# Seminar: a nanobody against an ArsR family regulator from Haloplanus

Our target was an ArsR family transcriptional regulator from Haloplanus, possibly one domain of the full protein. Its sequence: MTSYTPPPTPDEQQDTDRTDEVLALLEDDYSRAILEALHADPRPARGLVEACDASRATIYRRLDRLEDAGLVDSWLSYDADGHHRTVFEATLDAVTVGLDGDGIGVTVTTDDAAADGSVAGD

The binder was a nanobody, numbered sequentially along its chain. Starting design: QVQLVESGGGLVQVGGSLRLSCVVSGSTFDIEFIGWYRQAPGKRREMVADIFGPEEENYAGSVKGRFTISRDNAKKTSYLQMNNVKPEDTGVYYCRLFDDHWYWGQGTQVTVSS

Predicted complex (target, then binder):
């Protein structure tokens, strides 16, 4: 009988670079607005352009950075006709900022620990 | 309907040049916002360059000064000119169209060898 294996932890060797990027993204007004909008509802990128009153370039570049930093996830959504689109979702739950002998660090907590994929069968 | 097809990949020697193309088909609108990404073995996919409108270009620091992105709306094509290539430029290169649906191409392999 195989026991459940928890998700792997983030790669520790990249924590410093991620700390700087996460702090920069949280300082940025558009990135925060995107996270707040996606927390309410997952949506395609174009839906954020109007909601955040920003250019497409601004929104799309922010989404790319947010996804790379692990604060947003995306997936392909297929409709009944086989068309697809990229849908984004905020995965950020919390950021904890601490100070120790190695300096300032952040810990990002995300919702990816939930194995409650209560997905209706197709 | 919309498809992105990359081409121009292959073997290139260190210090050499290569030009990648991304043709967008199945669309009647101009390609306004398109980018190039790459993924090396064992690494995360990373942005290389993108272009918005006629002149708003953005480059990753690792390629600035060596790569140039461009676009030809008459041909619905984006180009990535890669000059002075280095071993770390090896990877699969993808184009990405940013529209209502974010589209990816299938990728083209670039291998830099000595």
């Amino acid at each position: 009988m195989t026991s459940y294996t928890p998700p792997p932890t983030p790669d520790e060797q990249q924590d410093t670079d991620r700390t700087d990027e996460v702090l920069a993204l949280l300082e940025d007004d558009y990135s925060r607005a995107i996270l707040e909008a996606l927390h309410a509802d997952p949506r395609p990128a174009r839906g954020l352009v109007e909601a955040c009153d920003a250019s497409r370039a601004t929104i799309y570049r922010r989404l790319d950075r947010l996804e790379d930093a692990g604060l947003v996830d995306s997936w392909l959504s297929y409709d009944a006709d086989g068309h697809h689109r990229t849908v984004f979702e905020a995965t950020l739950d919390a950021v904890t900022v601490g100070l120790d002998g190695d300096g300032i660090g952040v810990t990002v907590t995300t919702d990816d620990a939930a194995a409650d994929g209560s997905v209706a069968g197709d | 309907q919309v498809q992105l097809v990359e081409s121009g990949g292959g073997l290139v020697q260190v210090g050499g040049s290569l030009r990648l193309s991304c043709v967008v088909s199945g669309s009647t609108f101009d390609i306004e916002f398109i980018g190039w990404y790459r993924q090396a073995p064992g690494k995360r996919r990373e942005m290389v360059a993108d272009i918005f409108g006629p002149e708003e270009e953005n480059y990753a620091g690792s390629v600035k000064g060596r790569f140039t992105i461009s676009r030809d709306n008459a041909k619905k094509t984006s180009y990535l000119q890669m000059n002075n290539v280095k071993p770390e430029d090896t990877g699969v290169y993808y184009c990405r169209l940013f529209d209502d649906h974010w589209y990816w191409g299938q990728g083209t392999q670039v291998t830099v060898s000595s």

Every pose and binding effect in this talk, however plausible, is a computed prediction and not a measurement.

In the starting pose, the nanobody sat on target helices rich in arginine and acid, and on the neighboring strands. Binder Glu32 and Asp99 formed salt bridges with target Arg56, Asp50 and Glu56 with Arg61, and Asp100 with Arg46. Binder Trp102 filled a greasy patch made by target Ala45, Tyr60, Leu63, Thr86 and Phe88, while Phe33 and Phe52 lay against the helix around Ala57. The starting design was our first baseline. Each mutant was built on the baseline of its moment.

## 1. Mutant Y103N

The replacement was in CDR3, where binder Tyr103 rested on target His84. Asparagine is smaller and has no ring. By the model, the mutant was far more likely to bind, and it became the new baseline. Asn103 itself only came near Thr86, but its neighbors shifted: Asp99 gained a hydrogen bond and packing with Tyr60, and Asp100 gained a backbone-to-backbone hydrogen bond with Thr86. Phe98 lost its packing on Tyr60. Perhaps removing a bulky ring let the loop settle differently.

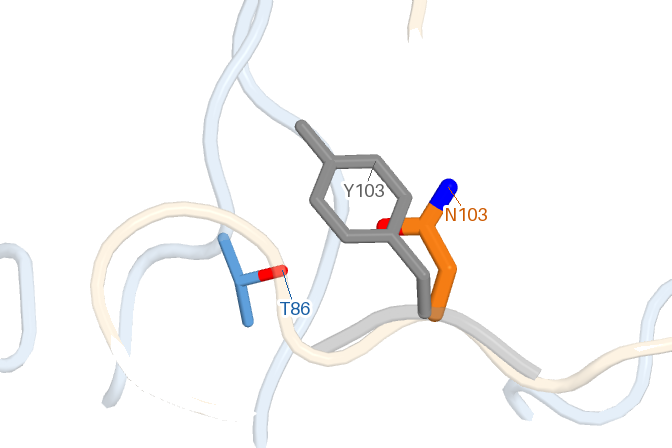
Close-up of Y103N near target Thr86, with the old side chain in gray, the new one in orange and the target in blue. In every panel, a dashed line is a polar contact in that particular model; the description keeps to bonds found in a majority of the models.

## 2. Mutant N58D + D99M

Binder Asn58, in CDR2, merely grazed target Arg61. Asp99, in CDR3, did much more, with salt bridges to Arg46 and Arg56 and a hydrogen bond to Tyr60. This mutant ranked worse, so the baseline stayed. Asp58 still only grazed Arg61, Met99 kept just a slight contact with Arg56, and Glu56 lost its salt bridge with Arg61. A likely factor is that methionine has no charge to offer two arginines, though the pair was tested only together.

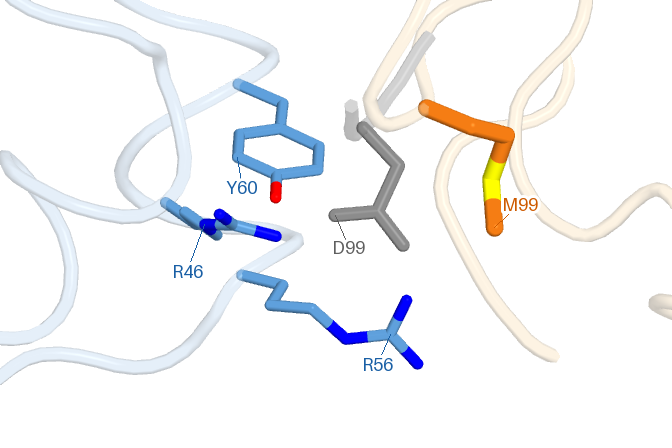
Close-up of D99M, with target Arg46, Arg56 and Tyr60.

## 3. Mutant F52Y + D99N

Binder Phe52, in CDR2, lay against target Ala57, Tyr60 and Arg61; Asp99 held the same arginines as before. Predicted affinity was far lower, and the baseline was kept. Tyr52 gained a hydrogen bond to Asp64 but lost Ala57, while Asn99 had no lasting contact with the target. The backbone hydrogen bond to Thr86 passed from Trp102 to His101. Asparagine is neutral, so losing the charge at 99 probably hurt, but the share owed to each replacement is unknown.

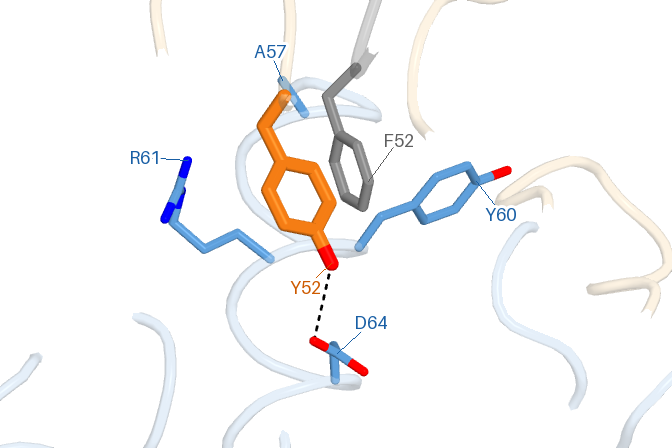
Close-up of F52Y, with target Ala57, Tyr60, Arg61 and Asp64.

## 4. Mutant F33M + D99N

Binder Phe33, in CDR1, covered target Arg56, Ala57 and Tyr60. It was replaced along with Asp99, the partner of Arg46 and Arg56. The mutant came out far behind in the prediction and was dropped. Met33 kept Arg56 and Tyr60 but not Ala57, and Asn99 only brushed Tyr60. Phe98 regained packing on Tyr60, yet Glu56 lost its salt bridge and Asp100 its backbone bond to Thr86. The loss of charge at 99 may again have counted, alongside the loss of an aromatic ring at 33.

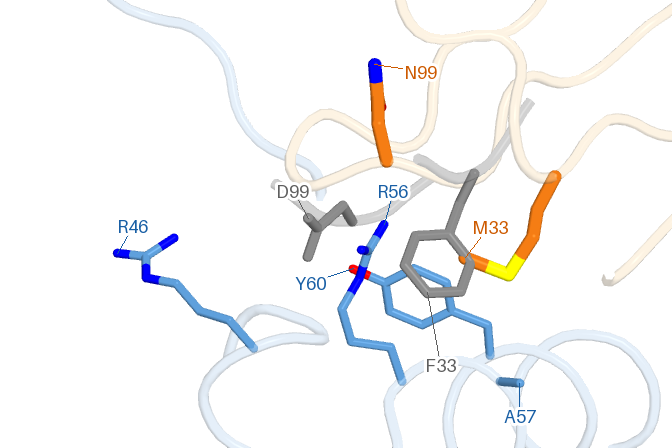
Close-up of F33M + D99N, with target Arg46, Arg56, Ala57 and Tyr60.

## 5. Mutant D100V

Here a single replacement swapped an acid for a greasy side chain. Binder Asp100, in CDR3, made a salt bridge with target Arg46 and a backbone-to-backbone hydrogen bond with Thr86. The mutant ranked far worse, and the baseline held. The model gave no dependable placement, so the new contacts cannot be read. Valine cannot pair with an arginine's charge, which is the simplest explanation.

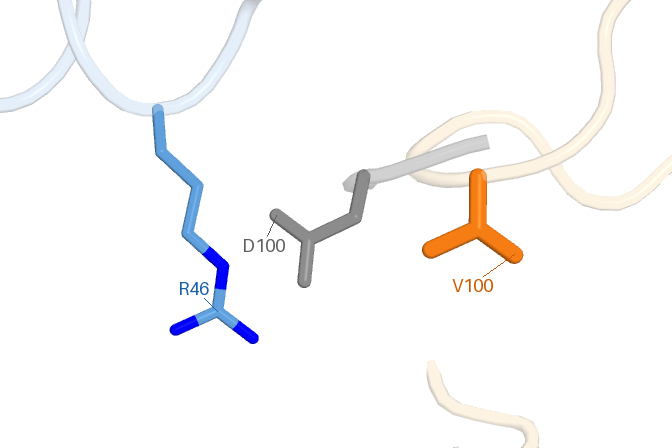
Close-up of D100V laid onto the earlier design's pose, with target Arg46.

## 6. Mutant F33W

Back to binder Phe33, in its place against target Arg56, Ala57 and Tyr60. This time the ring was exchanged for a larger one. By the model, the mutant was far less likely to bind, and it was not carried forward. No trustworthy pose came with it. Tryptophan is still aromatic, so excess size is a reasonable suspicion, but no more than that.

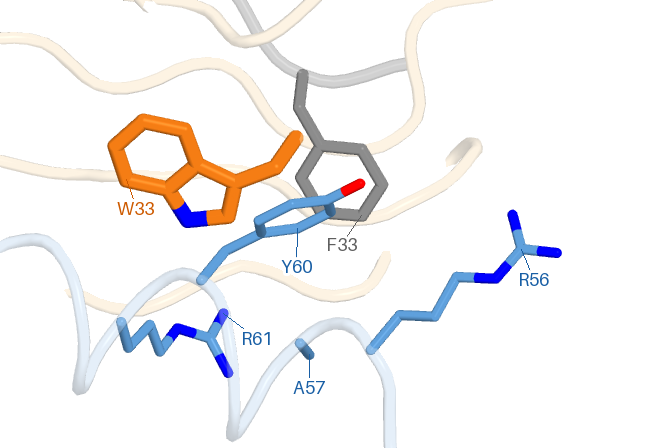
Close-up of F33W, with target Arg56, Ala57, Tyr60 and Arg61.

## 7. Mutant F98Y

In the baseline, binder Phe98, in CDR3, had only a light contact with target Asp64. The replacement added one hydroxyl group to the ring. The mutant came out behind in the prediction, plainly though not drastically, and the baseline stood. Tyr98 actually packed on Tyr60, a contact Phe98 had lacked, so the contacts do not explain the result.

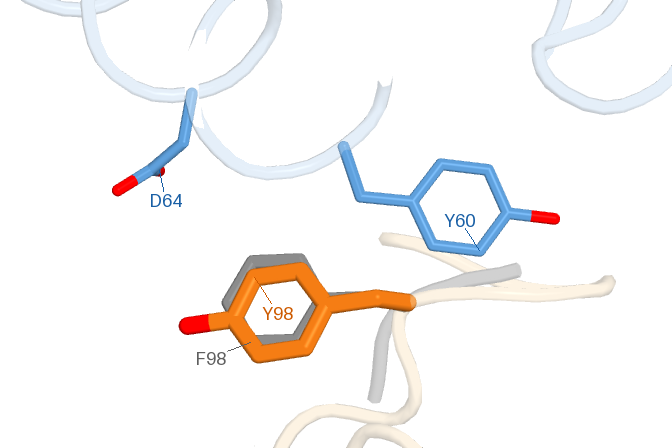
Close-up of F98Y, with target Tyr60 and Asp64.

## 8. Mutant R96A

Binder Arg96, at the start of CDR3, formed a salt bridge with target Glu67. Alanine cut that long, charged side chain back to a stub. Predicted affinity was far lower, and the baseline remained. The model could not place the mutant reliably. Alanine has no charge to answer Glu67, which probably mattered.

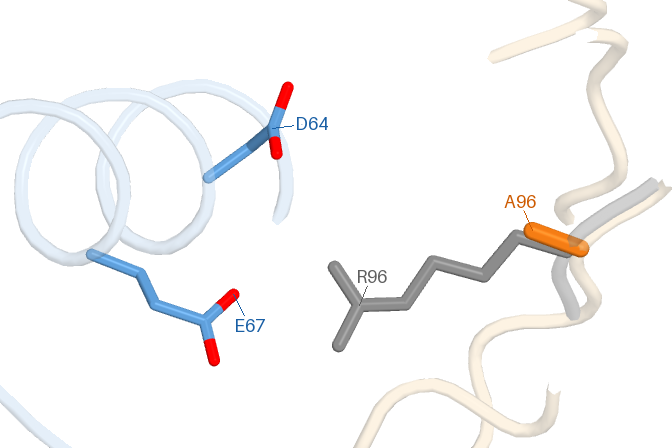
Close-up of R96A laid onto the earlier design's pose, with target Asp64 and Glu67.

## 9. Mutant D50V + W102P

Two established contacts changed at once. Binder Asp50, in CDR2, had a salt bridge with target Arg61. Trp102, in CDR3, filled the pocket formed by Ala45, Tyr60, Leu63, Asp64, Thr86 and Phe88, and its backbone hydrogen-bonded to Thr86. The mutant ranked far worse and was set aside, with no reliable pose to inspect. Proline is much smaller than tryptophan and not aromatic, so it would be expected to fill that pocket poorly; the effect of D50V cannot be separated out.

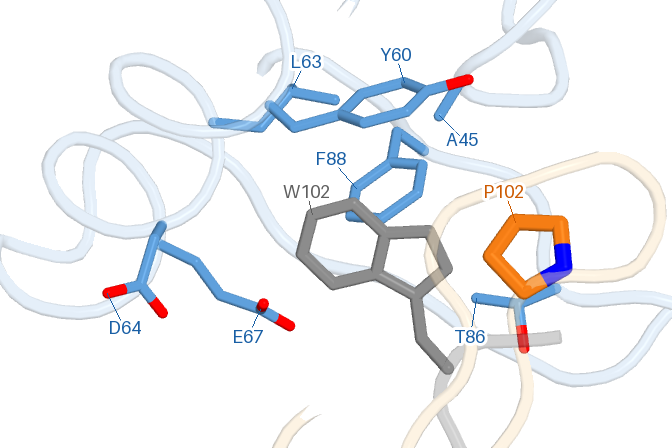
Close-up of W102P, with target Ala45, Tyr60, Leu63, Asp64, Glu67, Thr86 and Phe88.

## 10. Mutant F52E

Binder Phe52 returned, still resting on target Ala57, Tyr60 and Arg61, and this time it became an acid. An arginine nearby might make that look inviting. The mutant was far less likely to bind, by the model, and the baseline was unchanged. Its pose was too uncertain to interpret. Glutamate gives up the aromatic surface that met Ala57 and Tyr60, a plausible cause.

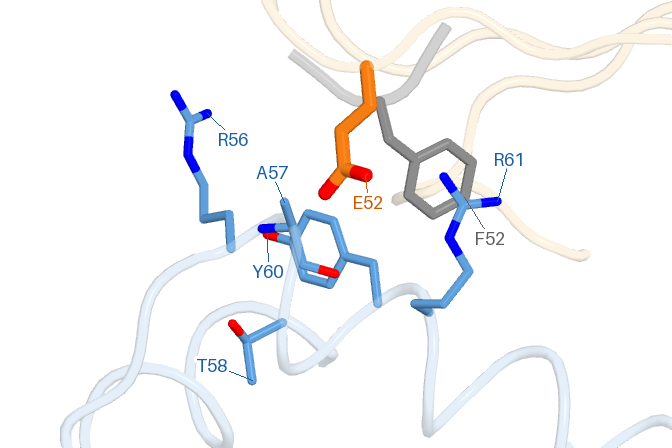
Close-up of F52E laid onto the earlier design's pose, with target Arg56, Ala57, Thr58, Tyr60 and Arg61.

## 11. Mutant R96S

Binder Arg96 and its salt bridge with target Glu67 came up again, now with a small polar replacement. The mutant came out far behind in the prediction, and the baseline was retained. Once more there was no pose to rely on. Serine is polar but uncharged, so polarity alone probably could not stand in for arginine.

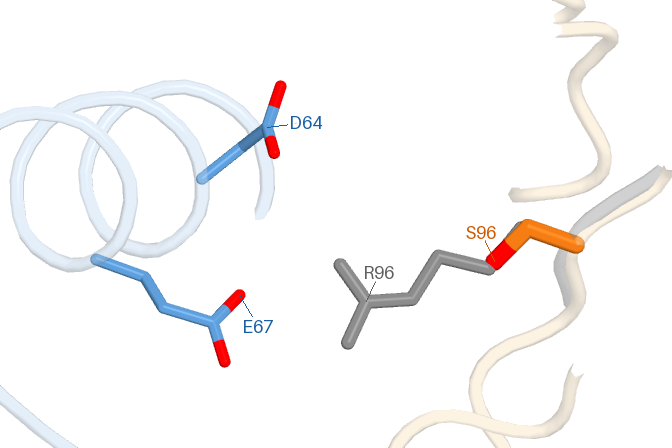
Close-up of R96S laid onto the earlier design's pose, with target Asp64 and Glu67.

## 12. Mutant D50N + H101S

Binder Asp50 still had its salt bridge with target Arg61. His101, in CDR3, packed on Arg85, and its side chain hydrogen-bonded to the backbone of His84. The mutant ranked better and became the new baseline. Asn50 only skimmed Asp64, while Ser101 kept Arg85 and gained backbone hydrogen bonds to Thr86. Met47's backbone now bonded to Asp68, Phe52 reached Asp64, and Glu56 packed on Arg61. Asp99 lost its bonds to Arg46, Arg56 and Tyr60. The new contacts may have outweighed the lost charge pairs, but the two replacements were never separated.

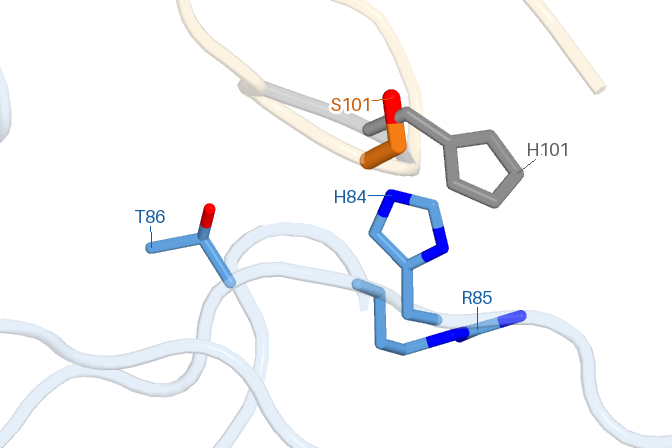
Close-up of H101S, with target His84, Arg85 and Thr86.

## 13. Mutant R96N

On the new baseline, binder Arg96 still paired with target Glu67. Asparagine is polar, larger than serine, and neutral. Predicted affinity was far lower, so the baseline did not move. The pose could not be trusted. The missing positive charge is again the likeliest reason.

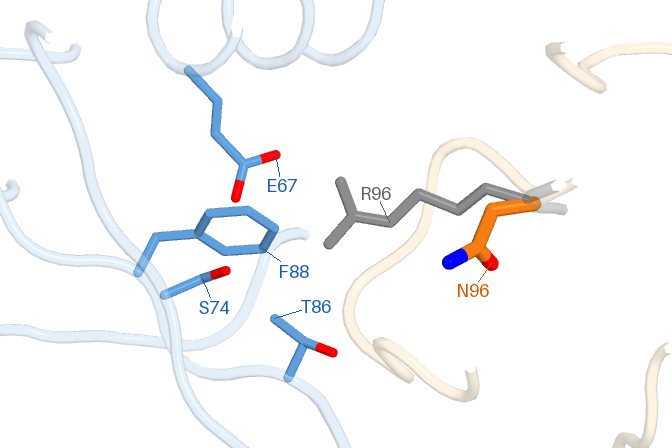
Close-up of R96N laid onto the earlier design's pose, with target Glu67, Ser74, Thr86 and Phe88.

## 14. Mutant N50D + E56D

One replacement restored the original acid at binder position 50, where Asn50 only skimmed target Asp64. The other shortened Glu56, which both packed on Arg61 and formed a salt bridge with it. The mutant ranked worse, and the baseline stayed. Asp50 found no stable partner; Asp56 kept the salt bridge but lost the packing, and Asn103 lost a hydrogen bond to Thr86. Aspartate's shorter side chain may cover Arg61 less well, though the joint test leaves this open.

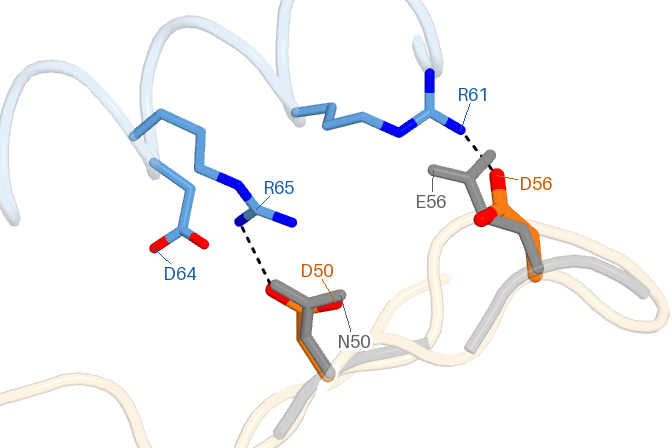
Close-up of N50D + E56D, with target Arg61, Asp64 and Arg65.

## 15. Mutant R96S, on the newer baseline

The serine replacement at binder Arg96 was repeated in the changed background, where the salt bridge with target Glu67 was still present. By the model, this mutant was far less likely to bind, and it was not kept. No dependable pose emerged. The loss of charge remains the simplest reading, now in both backgrounds.

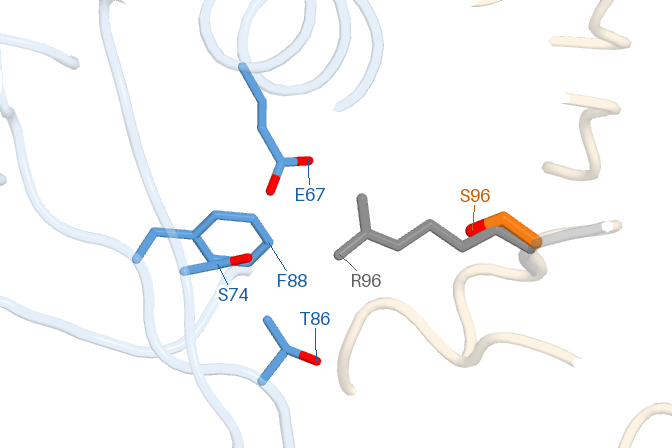
Close-up of R96S laid onto the earlier design's pose, with target Glu67, Ser74, Thr86 and Phe88.

## 16. Mutant F52W + S101N

Binder Phe52 now covered target Tyr60, Arg61 and Asp64, and Ser101 held Arg85 and Thr86. Both were replaced by larger relatives. The mutant drew level with the baseline in the prediction, with no real gain, so the baseline was kept. Trp52 and Asn101 preserved their predecessors' contacts, while Phe33 lost its packing on Tyr60. Keeping a broad aromatic at 52 probably helped hold things even.

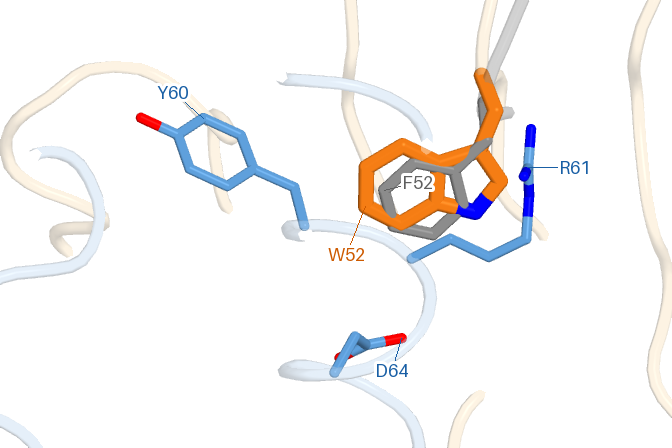
Close-up of F52W, with target Tyr60, Arg61 and Asp64.

## 17. Mutant E56S + D100I

Two binder acids were replaced: Glu56, which held target Arg61, and Asp100, which made a salt bridge with Arg46. The mutant came out far behind in the prediction, and the baseline survived. Ser56 only grazed Arg61, and Ile100 had no lasting contact. Asp99 recovered its salt bridges with Arg46 and Arg56, but Met47 and Ser101 lost backbone hydrogen bonds. Removing two negative charges opposite arginines probably cost more than Asp99 returned.

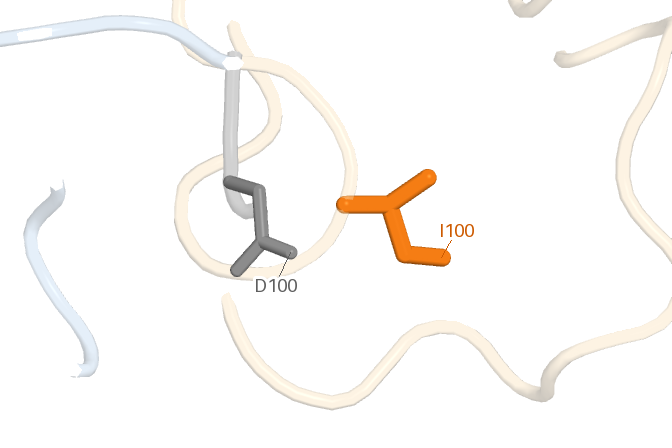
Close-up of D100I, with the old binder laid onto the new pose and no target residue close enough to be drawn.

## The final design

The overall best was the mutant from section 12, carrying Y103N + D50N + H101S. It ranked far better than the starting design, and its predicted interface is moderately confident. Final sequence: QVQLVESGGGLVQVGGSLRLSCVVSGSTFDIEFIGWYRQAPGKRREMVANIFGPEEENYAGSVKGRFTISRDNAKKTSYLQMNNVKPEDTGVYYCRLFDDSWNWGQGTQVTVSS

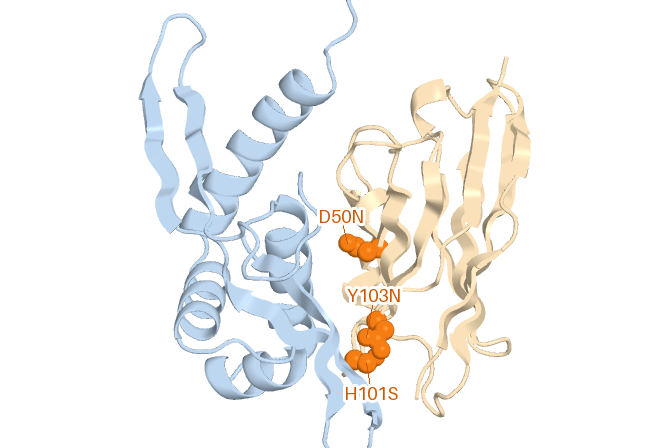
The whole final complex, with the target in pale blue, the binder in pale orange and the side chains that differ from the start as orange spheres.

## What this target wants from a binder

The predictions favor arginine at binder position 96, facing target Glu67: alanine, serine and asparagine all ranked far worse. They also favor an acid at 100, facing Arg46. Valine alone fared far worse there, and isoleucine did too, though alongside E56S. Glutamate at 56 appears useful against Arg61, but its replacements were tested only in pairs.

Aromatic side chains suit the helix. At 33, phenylalanine was favored over the larger tryptophan, and methionine also failed, in a pair. At 52, glutamate did far worse, while tryptophan held level in a pair; tyrosine fell far behind, but together with D99N. Phenylalanine was preferred to tyrosine at 98, for reasons the contacts do not show. Trp102 fills the greasy pocket, and proline there, paired with D50V, ranked far worse.

Asparagine was favored over tyrosine at 103. Asparagine at 50 and serine at 101 did well together, so neither can claim the credit. Position 99 stays unsettled: its neutral replacements did poorly, always in pairs, yet the final design does without its salt bridges.

In short, the predictions advise matching the target's charges at 96 and 100, keeping fitting aromatics at 33 and 52, and not assuming that another acid near an arginine will help.